A binder for this site on 16S rRNA (guanine(966)-N(2))-methyltransferase RsmD, from Actinomycetota, must grip a surface built largely of loops, where proline rings and a tyrosine lie among serine hydroxyls and polar backbone groups. Structures and outcomes here are computed rather than measured, with each mutation's effect inferred from a predicted interface.

Target: MTRIISGEFRGRRIKVPESGTRPTADRVREAIFSSLVSLDAIEDLNVLDLYAGSGALGIEAISRGAKAALFVDSNKSACQTITSNLKDLEISANVSEVKVETLLKTPPAYKFNAPFHLIFLDPPYEYSLEDISKVLDLGLKNSWFSSDAILVVETSKAIKEFVWPDGFESLRDKSYGDTTVWYGQVCKK

Starting binder: SESLRELIERIERRLAELPVDEEIKEYFASLFELVKDTYKTASSREELIEVIERLREQAEKELEELLRESEPSEEHRALLRELFDELFGFFENQ

In silico complex, binder last:
């Protein structure tokens, strides 16, 4: 169990999958959303929660006024947990049980409310930087990310440098215990 | 010549007059947002054409599914197809 920190559902608890996912710590999630508030990157925006796990990041964004969300995870137990959490909170949002890379290889379905303005990317720590870059490239190439999208990537602190691929620029990064959070945006043309 | 925004507004007005399922109207609304964002994001004409072609292919499959489920009249089906073709036809001369 973890809890929603702020907004409409503040203090509500949500379920976490029993295995196969690594939940973002409450402290890290609080810090992420503090940064996103300073970037004016939540209210009335569409959210894409990749490798969603319990859905805590996307649900927090909805609680703080995000317009719509799509949750993506290949793990069946994670998707069942997300769906249960959304039902308990009476949130209408889409959940897709699929590998992120597979989903992003084609343009988004009309029901997903793409393009997305805020993207959370919390892949398994086994992912290489090249794997993460491929996901970013696919999302940009296939019209998943809006032209002004903000991206939030979580890695282990063992990753000392994160080079954003072409089409993105770095905004900032910050480390919290064993996690580094990298903030980027789509380059405006 | 007609801008993409002007074209979409014209299509929206014609669509609003059609007695078709709300899901079909939602489909076009979503498609307009994707097409507008793609037009803003593309860094070259070649990239724009490539991405638009991929969007068109997926969007056409989705429209065919919606028309099969909704079963609008033959006249309304033809009008919906015409609107779809007008949207993507914008990019044939870009």
């Amino acid at each position: 169990m973890t809890r929603i920190i702020s907004g409409e559902f503040r203090g509500r608890r949500i379920k976490v999958p029993e295995s196969g996912t690594r939940p973002t710590a409450d402290r890290v999630r609080e810090a992420i959303f503090s940064s996103l508030v300073s970037l004016d990157a939540i209210e009335d925006l569409n959210v894409l929660d990749l490798y969603a796990g319990s859905g805590a990041l996307g649900i927090e964004a909805i609680s703080r006024g995000a317009k719509a969300a799509l949750f993506v995870d290949s793990n069946k137990s994670a998707c069942q947990t997300i769906t249960s959490n959304l039902k308990d909170l009476e949130i209408s949002a889409n959940v897709s049980e699929v590998k992120v890379e597979t989903l992003l290889k084609t343009p988004p379905a009309y029901k997903f409310n793409a393009p997305f303005h805020l993207i959370f990317l919390d892949p398994p720590y086994e992912y290489s930087l090249e794997d993460i870059s491929k996901v970013l490239d696919l999302g940009l190439k296939n019209s998943w990310f809006s032209s002004d999208a903000i991206l939030v990537v979580e890695t282990s602190k063992a990753i000392k440098e994160f080079v954003w691929p072409d089409g993105f620029e770095s905004l900032r990064d910050k480390s919290y215990g064993d996690t580094t959070v990298w903030y980027g945006q789509v380059c405006k043309k | 010549s007609e801008s993409l925004r002007e074209l979409i507004e014209r299509i929206e007005r014609r669509l609003a007059e059609l007695p078709v399922d709300e899901e079909i109207k939602e489909y076009f609304a979503s498609l307009f947002e994707l097409v507008k964002d793609t037009y803003k994001t593309a860094s070259s004409r070649e990239e724009l054409i490539e991405v638009i072609e991929r969007l068109r292919e997926q969007a056409e499959k989705e429209l065919e599914e919606l028309l099969r489920e909704s079963e609008p009249s033959e006249e309304h089906r033809a009008l919906l197809r015409e609107l779809f073709d007008e949207l993507f036809g914008f990019f044939e001369n870009q």

The minibinder has 94 residues, so every residue numbered above 100 belongs to the target, and all others named here belong to the binder. Its second and third helices form the interface. The starting design serves as the first lead.

## Candidate 1: position 38

According to the prediction, the variant with tyrosine in place of Thr38 binds far worse than the current lead. Thr38, on helix 2, hydrogen-bonds to target Ser143. The variant cannot be placed reliably on the target, possibly because an aromatic ring is too large for the space that threonine fills.

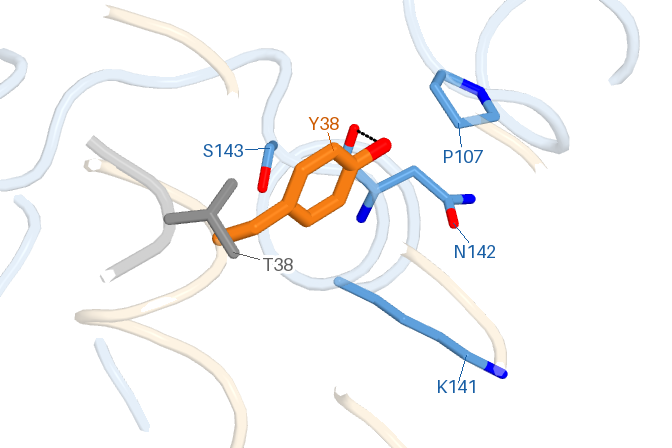
Tyrosine in place of Thr38 near target Pro107, Lys141, Asn142 and Ser143, with the old side chain gray, the new one orange and target residues blue. Only one of the repeated predictions is pictured each time, with dashes for its possible hydrogen bonds; a bond that most other predictions lack is treated as absent in the text.

## Candidate 2: positions 54 and 62

With methionine in place of Arg54 and lysine in place of Glu62, the binder is expected to bind much less tightly. On helix 3 of the lead, Arg54 touches target Pro107 and hydrogen-bonds to Asn142, while Glu62 lies against Tyr110 and bonds to its backbone. The variant's binding geometry is uncertain. Lysine cannot accept a hydrogen bond as glutamate does, a plausible cause, although the two mutations are not separated.

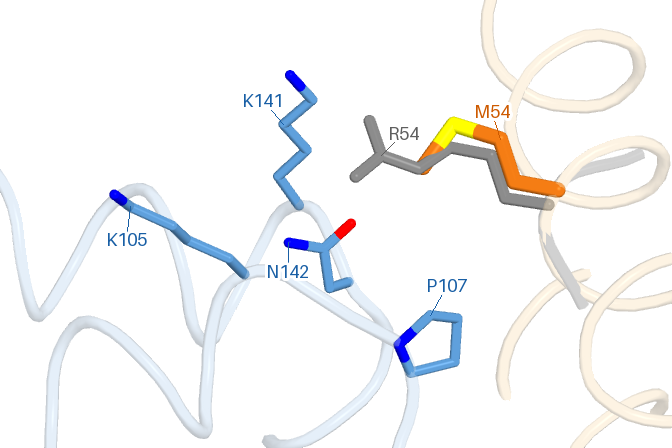
Methionine in place of Arg54, overlaid on the lead's pose, with target Lys105, Pro107, Lys141 and Asn142.

## Candidate 3: positions 41 and 58

Leucine in place of Thr41 and lysine in place of Gln58 give a large predicted gain in affinity. On helix 2, Leu41 keeps threonine's contact with target Leu140 and also reaches Ser147 and Val186. On helix 3, Lys58 trades glutamine's hydrogen bonds to the target backbone for packing along Pro107, Pro108 and Ala109. Broader nonpolar contact at either position could explain the gain. This candidate becomes the current lead.

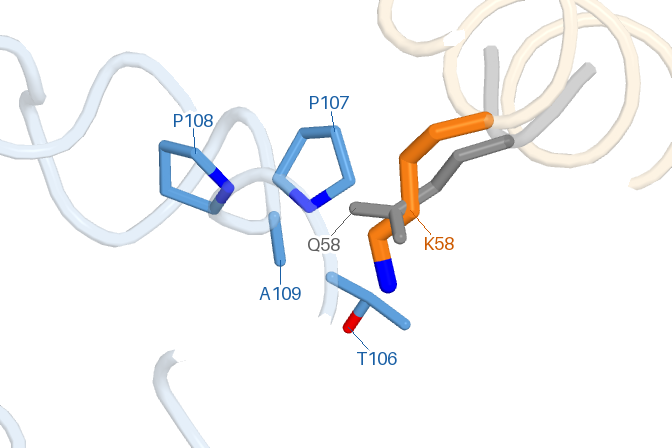
Lysine in place of Gln58, beside target Thr106, Pro107, Pro108 and Ala109.

## Candidate 4: positions 62 and 66

For the binder carrying leucine in place of Glu62 and lysine in place of Leu66, predicted association is strongly disfavored relative to the current lead. Both original helix 3 residues rest against target Tyr110, and the variant yields no dependable complex. The pair removes a hydrogen-bond acceptor and puts a charge where leucine meets the ring, and either could be costly.

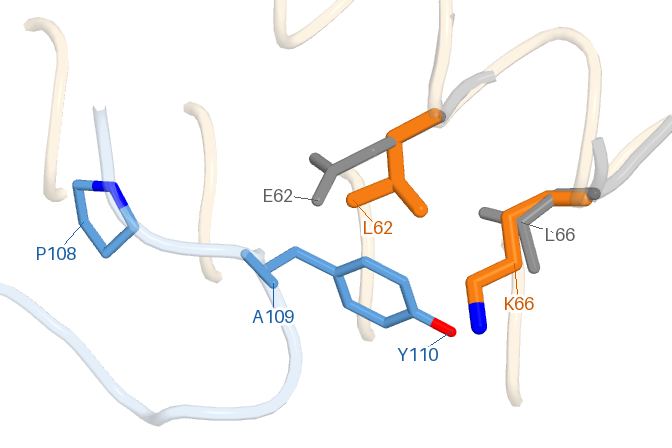
Leucine in place of Glu62 and lysine in place of Leu66, overlaid on the lead's pose, with target Pro108, Ala109 and Tyr110.

## Candidate 5: position 37

The variant with asparagine in place of Asp37 is predicted to bind better than the current lead. Asp37, on helix 2, hydrogen-bonds to target Ser146 and Ser147. Asn37 stays against Pro115 and bonds to Ser143 and the backbone of Phe145 and Ser147. A neutral amide both donates and accepts hydrogen bonds, which probably suits this loop better than a carboxylate. Elsewhere, binder Glu50 gains a salt bridge to Lys141, while some contacts lapse, including that of Leu41 with Val186. Asn37 is carried forward.

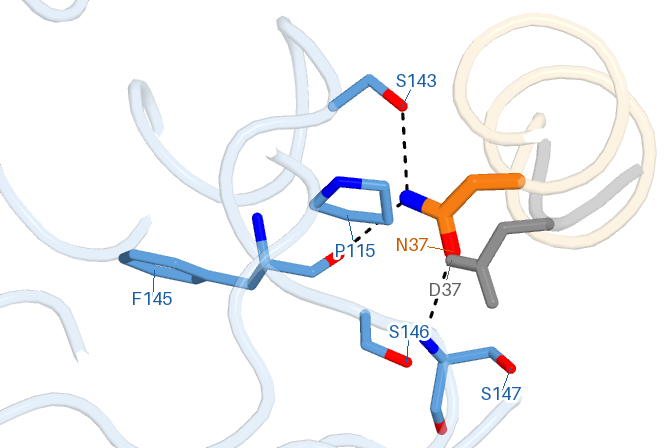
Asparagine in place of Asp37, among target Pro115, Ser143, Phe145, Ser146 and Ser147.

## Candidate 6: positions 55 and 58

With tryptophan in place of Leu55 and methionine in place of Lys58, binding is expected to be less tight. Trp55, on helix 3, touches target Pro107 as leucine does, finding no new partner for its bulk. Met58 keeps Pro107 but loses Pro108 and Ala109, and binder Arg54 also leaves Pro107. Reduced coverage of this loop may contribute to the loss.

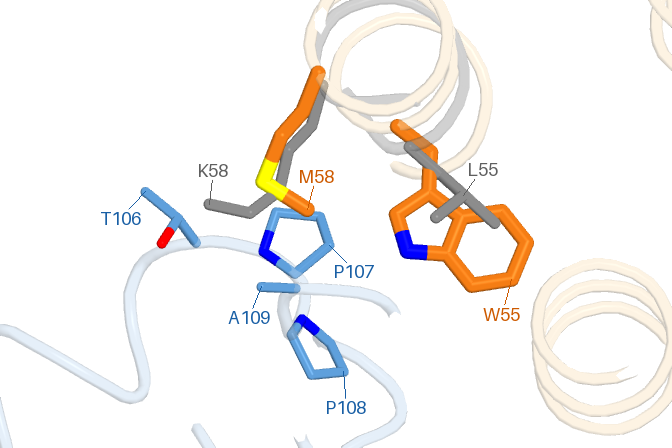
Tryptophan in place of Leu55 and methionine in place of Lys58, with target Thr106 through Ala109.

## Candidate 7: positions 38 and 40

Valine in place of Thr38 and alanine in place of Lys40 leave predicted affinity about level. Valine resembles threonine in shape but lacks its hydroxyl, and only grazes target Ser143. Ala40, also on helix 2, gives up lysine's contacts with Ser147 while keeping a backbone hydrogen bond to Lys188. These side-chain bonds appear dispensable, and the lead is unchanged.

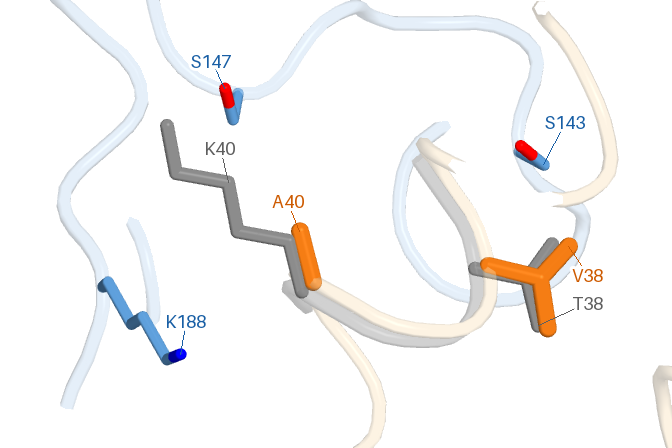
Valine in place of Thr38 and alanine in place of Lys40, with target Ser143, Ser147 and Lys188.

## Candidate 8: positions 54 and 58

For the binder carrying asparagine in place of Arg54 and threonine in place of Lys58, modelled association is on par with the current lead, which is retained. Asn54 still touches target Pro107 but loses arginine's hydrogen bonds to Lys105 and Asn142, and Thr58 hardly reaches the proline loop. Removing the positive charge near target Lys141 may offset those losses.

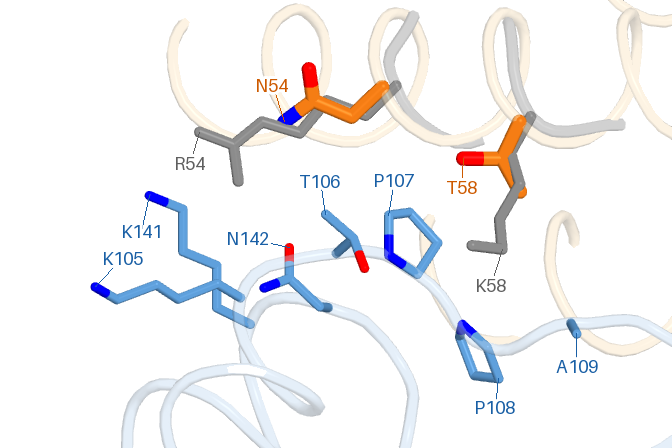
Asparagine in place of Arg54 and threonine in place of Lys58, with target Lys105 through Ala109, Lys141 and Asn142.

## Candidate 9: positions 41 and 62

According to the prediction, the variant with tyrosine in place of Leu41 and isoleucine in place of Glu62 binds far worse. In the lead, Leu41 meets target Leu140 and Ser147, and Glu62 bonds to the Tyr110 backbone. No trustworthy arrangement emerges for the variant, so crowding at position 41 and loss of the acceptor at 62 both remain possible causes.

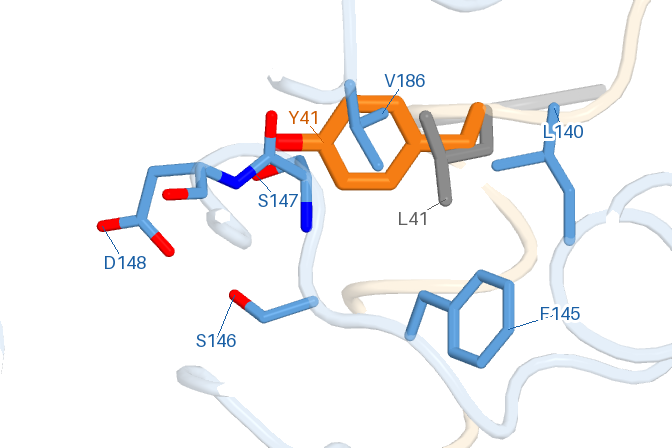
Tyrosine in place of Leu41, overlaid on the lead's pose, with target Leu140, Phe145 through Asp148, and Val186.

## Candidate 10: positions 27 and 54

With phenylalanine in place of Tyr27 and alanine in place of Arg54, the binder is expected to bind more tightly. Phe27, on helix 2, preserves the aromatic contact with target Tyr110. Ala54 still touches Pro107, shedding arginine's hydrogen bonds along with its like charge near Lys141. Binder Glu47 now meets Lys141, the Thr38 backbone bonds to Ser143, and Lys58 exchanges Pro108 and Ala109 for a hydrogen bond to Thr106. Relief of repulsion is a reasonable inference, but Phe27 may also contribute. Both mutations enter the current lead.

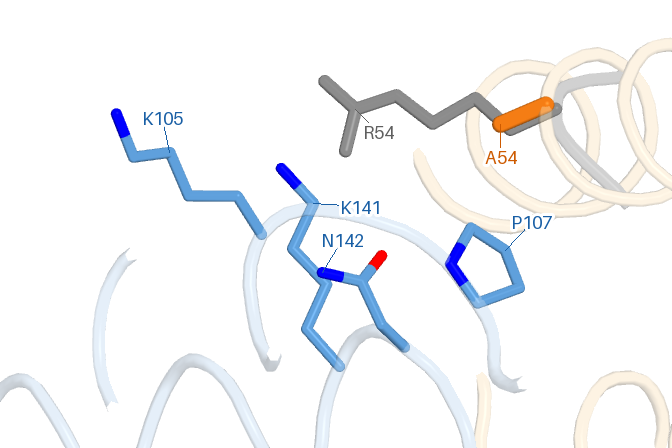
Alanine in place of Arg54, near target Lys105, Pro107, Lys141 and Asn142.

## Candidate 11: positions 27 and 38

Tryptophan in place of Phe27 and glutamate in place of Thr38 give a large predicted loss of affinity. Both enlarge side chains that already touch the target, at Tyr110 and Ser143 respectively, and glutamate adds a charge. The variant's placement is too uncertain to interpret, though crowding at position 38 would agree with candidate 1.

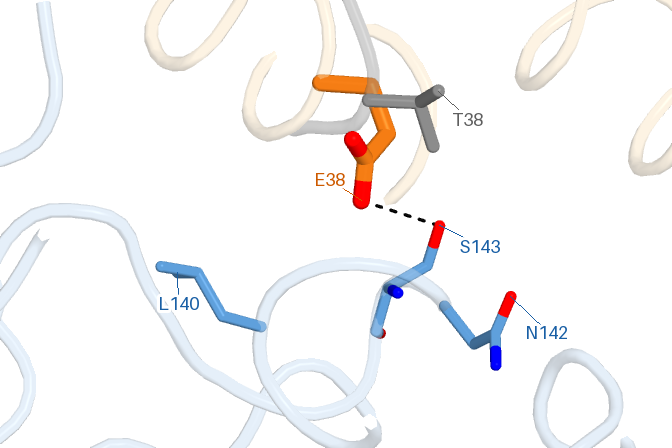
Glutamate in place of Thr38, near target Leu140, Asn142 and Ser143.

## Candidate 12: position 55

For the binder carrying methionine in place of Leu55, computed association roughly matches that of the current lead. Either side chain offers a nonpolar surface to target Pro107, which may be all this position requires. Binder Asn37 picks up Ser146, while Lys58 loses its packing against Pro107. The lead keeps leucine.

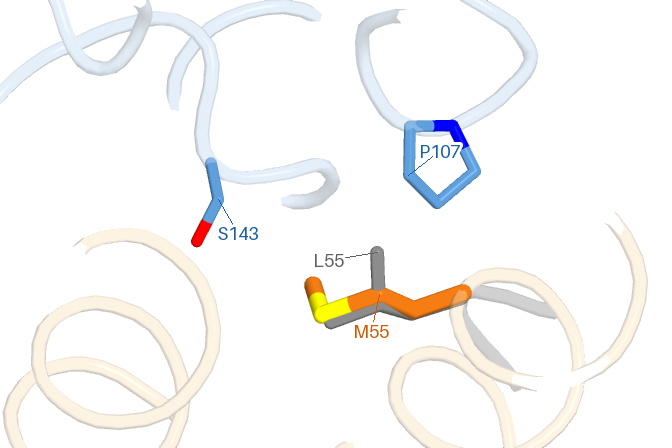
Methionine in place of Leu55, with target Pro107 and Ser143.

## Candidate 13: positions 34 and 37

The variant with isoleucine in place of Leu34 and aspartate in place of Asn37 is predicted to bind far worse than the current lead. On helix 2, Leu34 spans target Pro108 and Ala114, whereas isoleucine reaches only Ala114. Asp37 bonds to Ser147 but loses the amide's wider network, and binder Ser30 shifts from Tyr110 to the Ala114 backbone. This pair alone cannot show which mutation matters more.

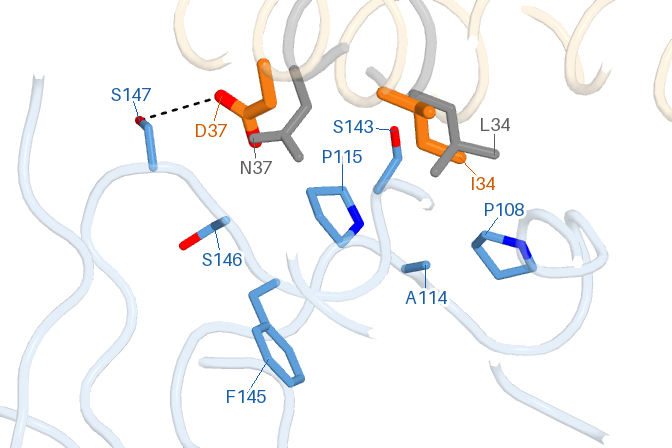
Isoleucine in place of Leu34 and aspartate in place of Asn37, with target Pro108, Ala114, Pro115, Ser143 and Phe145 through Ser147.

## Candidate 14: position 37

With only aspartate in place of Asn37, the binder is expected to bind much less tightly. The hydrogen bonds to target Ser143, Phe145 and Ser147 disappear, leaving glancing contact, and the Thr38 backbone releases Ser143. Aspartate thus suffices for a large predicted loss without Ile34. Together with candidate 5, this suggests that the loop needs a hydrogen-bond donor, disfavors negative charge, or both.

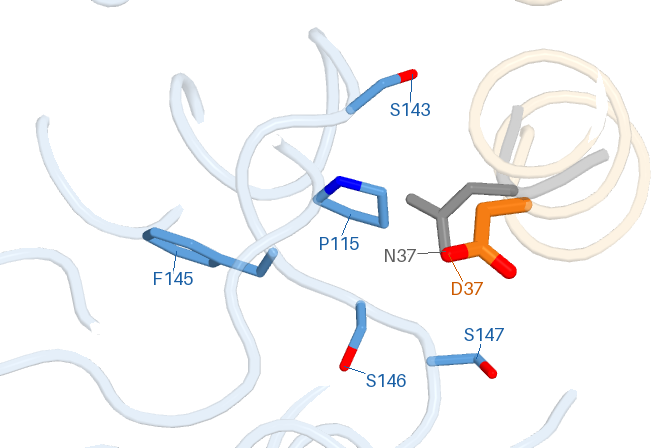
Aspartate in place of Asn37, among target Pro115, Ser143, Phe145, Ser146 and Ser147.

## Candidate 15: positions 27 and 30

Leucine in place of Phe27 and aspartate in place of Ser30 bring a steep fall in predicted affinity. Both original helix 2 residues lie against target Tyr110, and Ser30 hydrogen-bonds to its backbone. The variant has no well-defined binding mode. Losing the aromatic ring, or exchanging a small hydroxyl for a charged group beside the backbone, could be responsible.

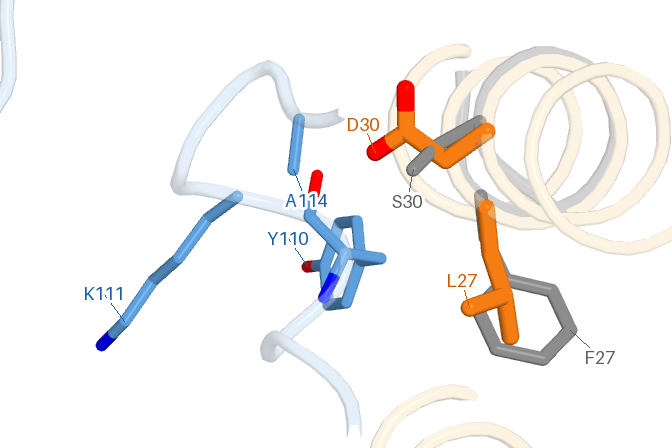
Leucine in place of Phe27 and aspartate in place of Ser30, overlaid on the lead's pose, with target Tyr110, Lys111 and Ala114.

## Candidate 16: positions 54 and 62

For the binder carrying valine in place of Ala54 and aspartate in place of Glu62, predicted association is disfavored relative to the current lead. Val54 adds contact with target Thr106, while binder Lys58 loses its bond to the Pro107 backbone. Asp62 still touches Tyr110 but no longer bonds to its backbone, probably because it is one carbon shorter. Reach may therefore matter at position 62, although valine's effect is not isolated.

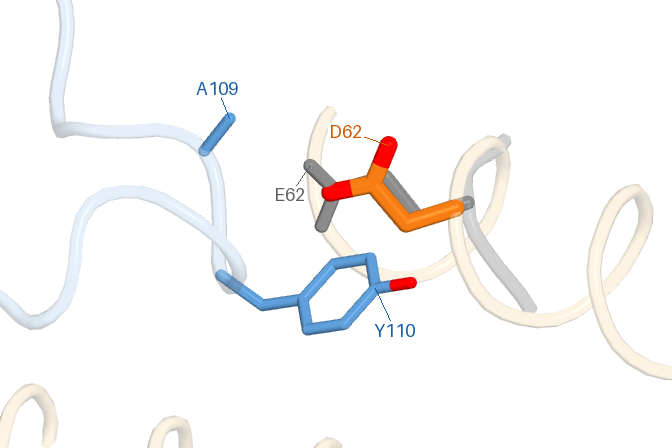
Aspartate in place of Glu62, beside target Ala109 and Tyr110.

## Candidate 17: position 47

According to the prediction, the variant with histidine in place of Glu47 binds about as well as the current lead. His47, on helix 3, keeps the contact with target Lys141 and adds a hydrogen bond to its backbone. Binder Val51 gains Asn142, but the Thr38 backbone loses Ser143. These shifts may cancel, and the mutation is not kept.

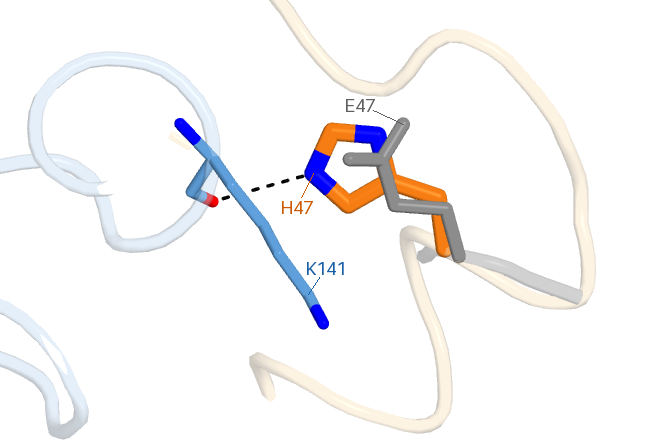
Histidine in place of Glu47, beside target Lys141.

## The resulting design

Candidate 10 is the best overall and is predicted to bind far better than the starting design, with a confidently modelled interface. It carries the new residues Phe27, Asn37, Leu41, Ala54 and Lys58.

Final binder: SESLRELIERIERRLAELPVDEEIKEFFASLFELVKNTYKLASSREELIEVIEALREKAEKELEELLRESEPSEEHRALLRELFDELFGFFENQ

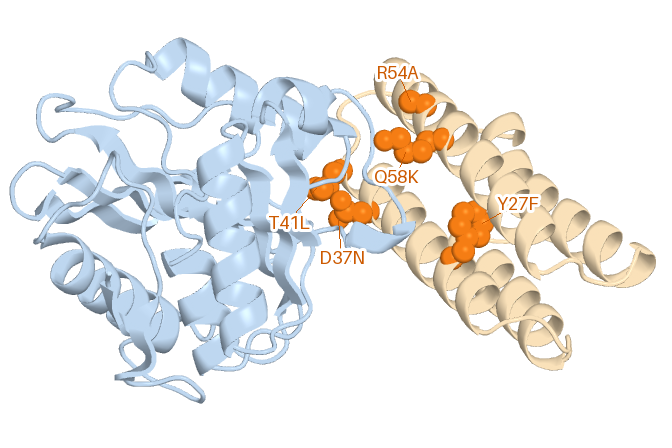
The final complex, with the target pale blue, the binder pale orange and side chains that differ from the start as orange spheres.

The predictions favor a binder that engages three loop patches. Along target Ser143 to Ser147, the clearest preference is for a neutral amide at binder position 37, accompanied by a compact threonine or valine at 38 and leucine at 41. Around target Tyr110, they favor keeping phenylalanine at 27, serine at 30, glutamate at 62 and leucine at 66. Every candidate that replaces Glu62 fares worse, though all evidence for this patch comes from paired mutations. At target Pro107 and Pro108, the favored set is leucine at 34, leucine or methionine at 55, and a small neutral residue at 54, which also lies near Lys141. Lysine suits position 58, but its benefit is seen only together with Leu41.

The predictions argue most directly against aspartate at 37 and tyrosine at 38. More tentatively, they discourage positive charge near target Lys141, bulkier aromatic rings at 27, 41 or 55, and mutations that sacrifice hydrogen bonds to the Tyr110 backbone.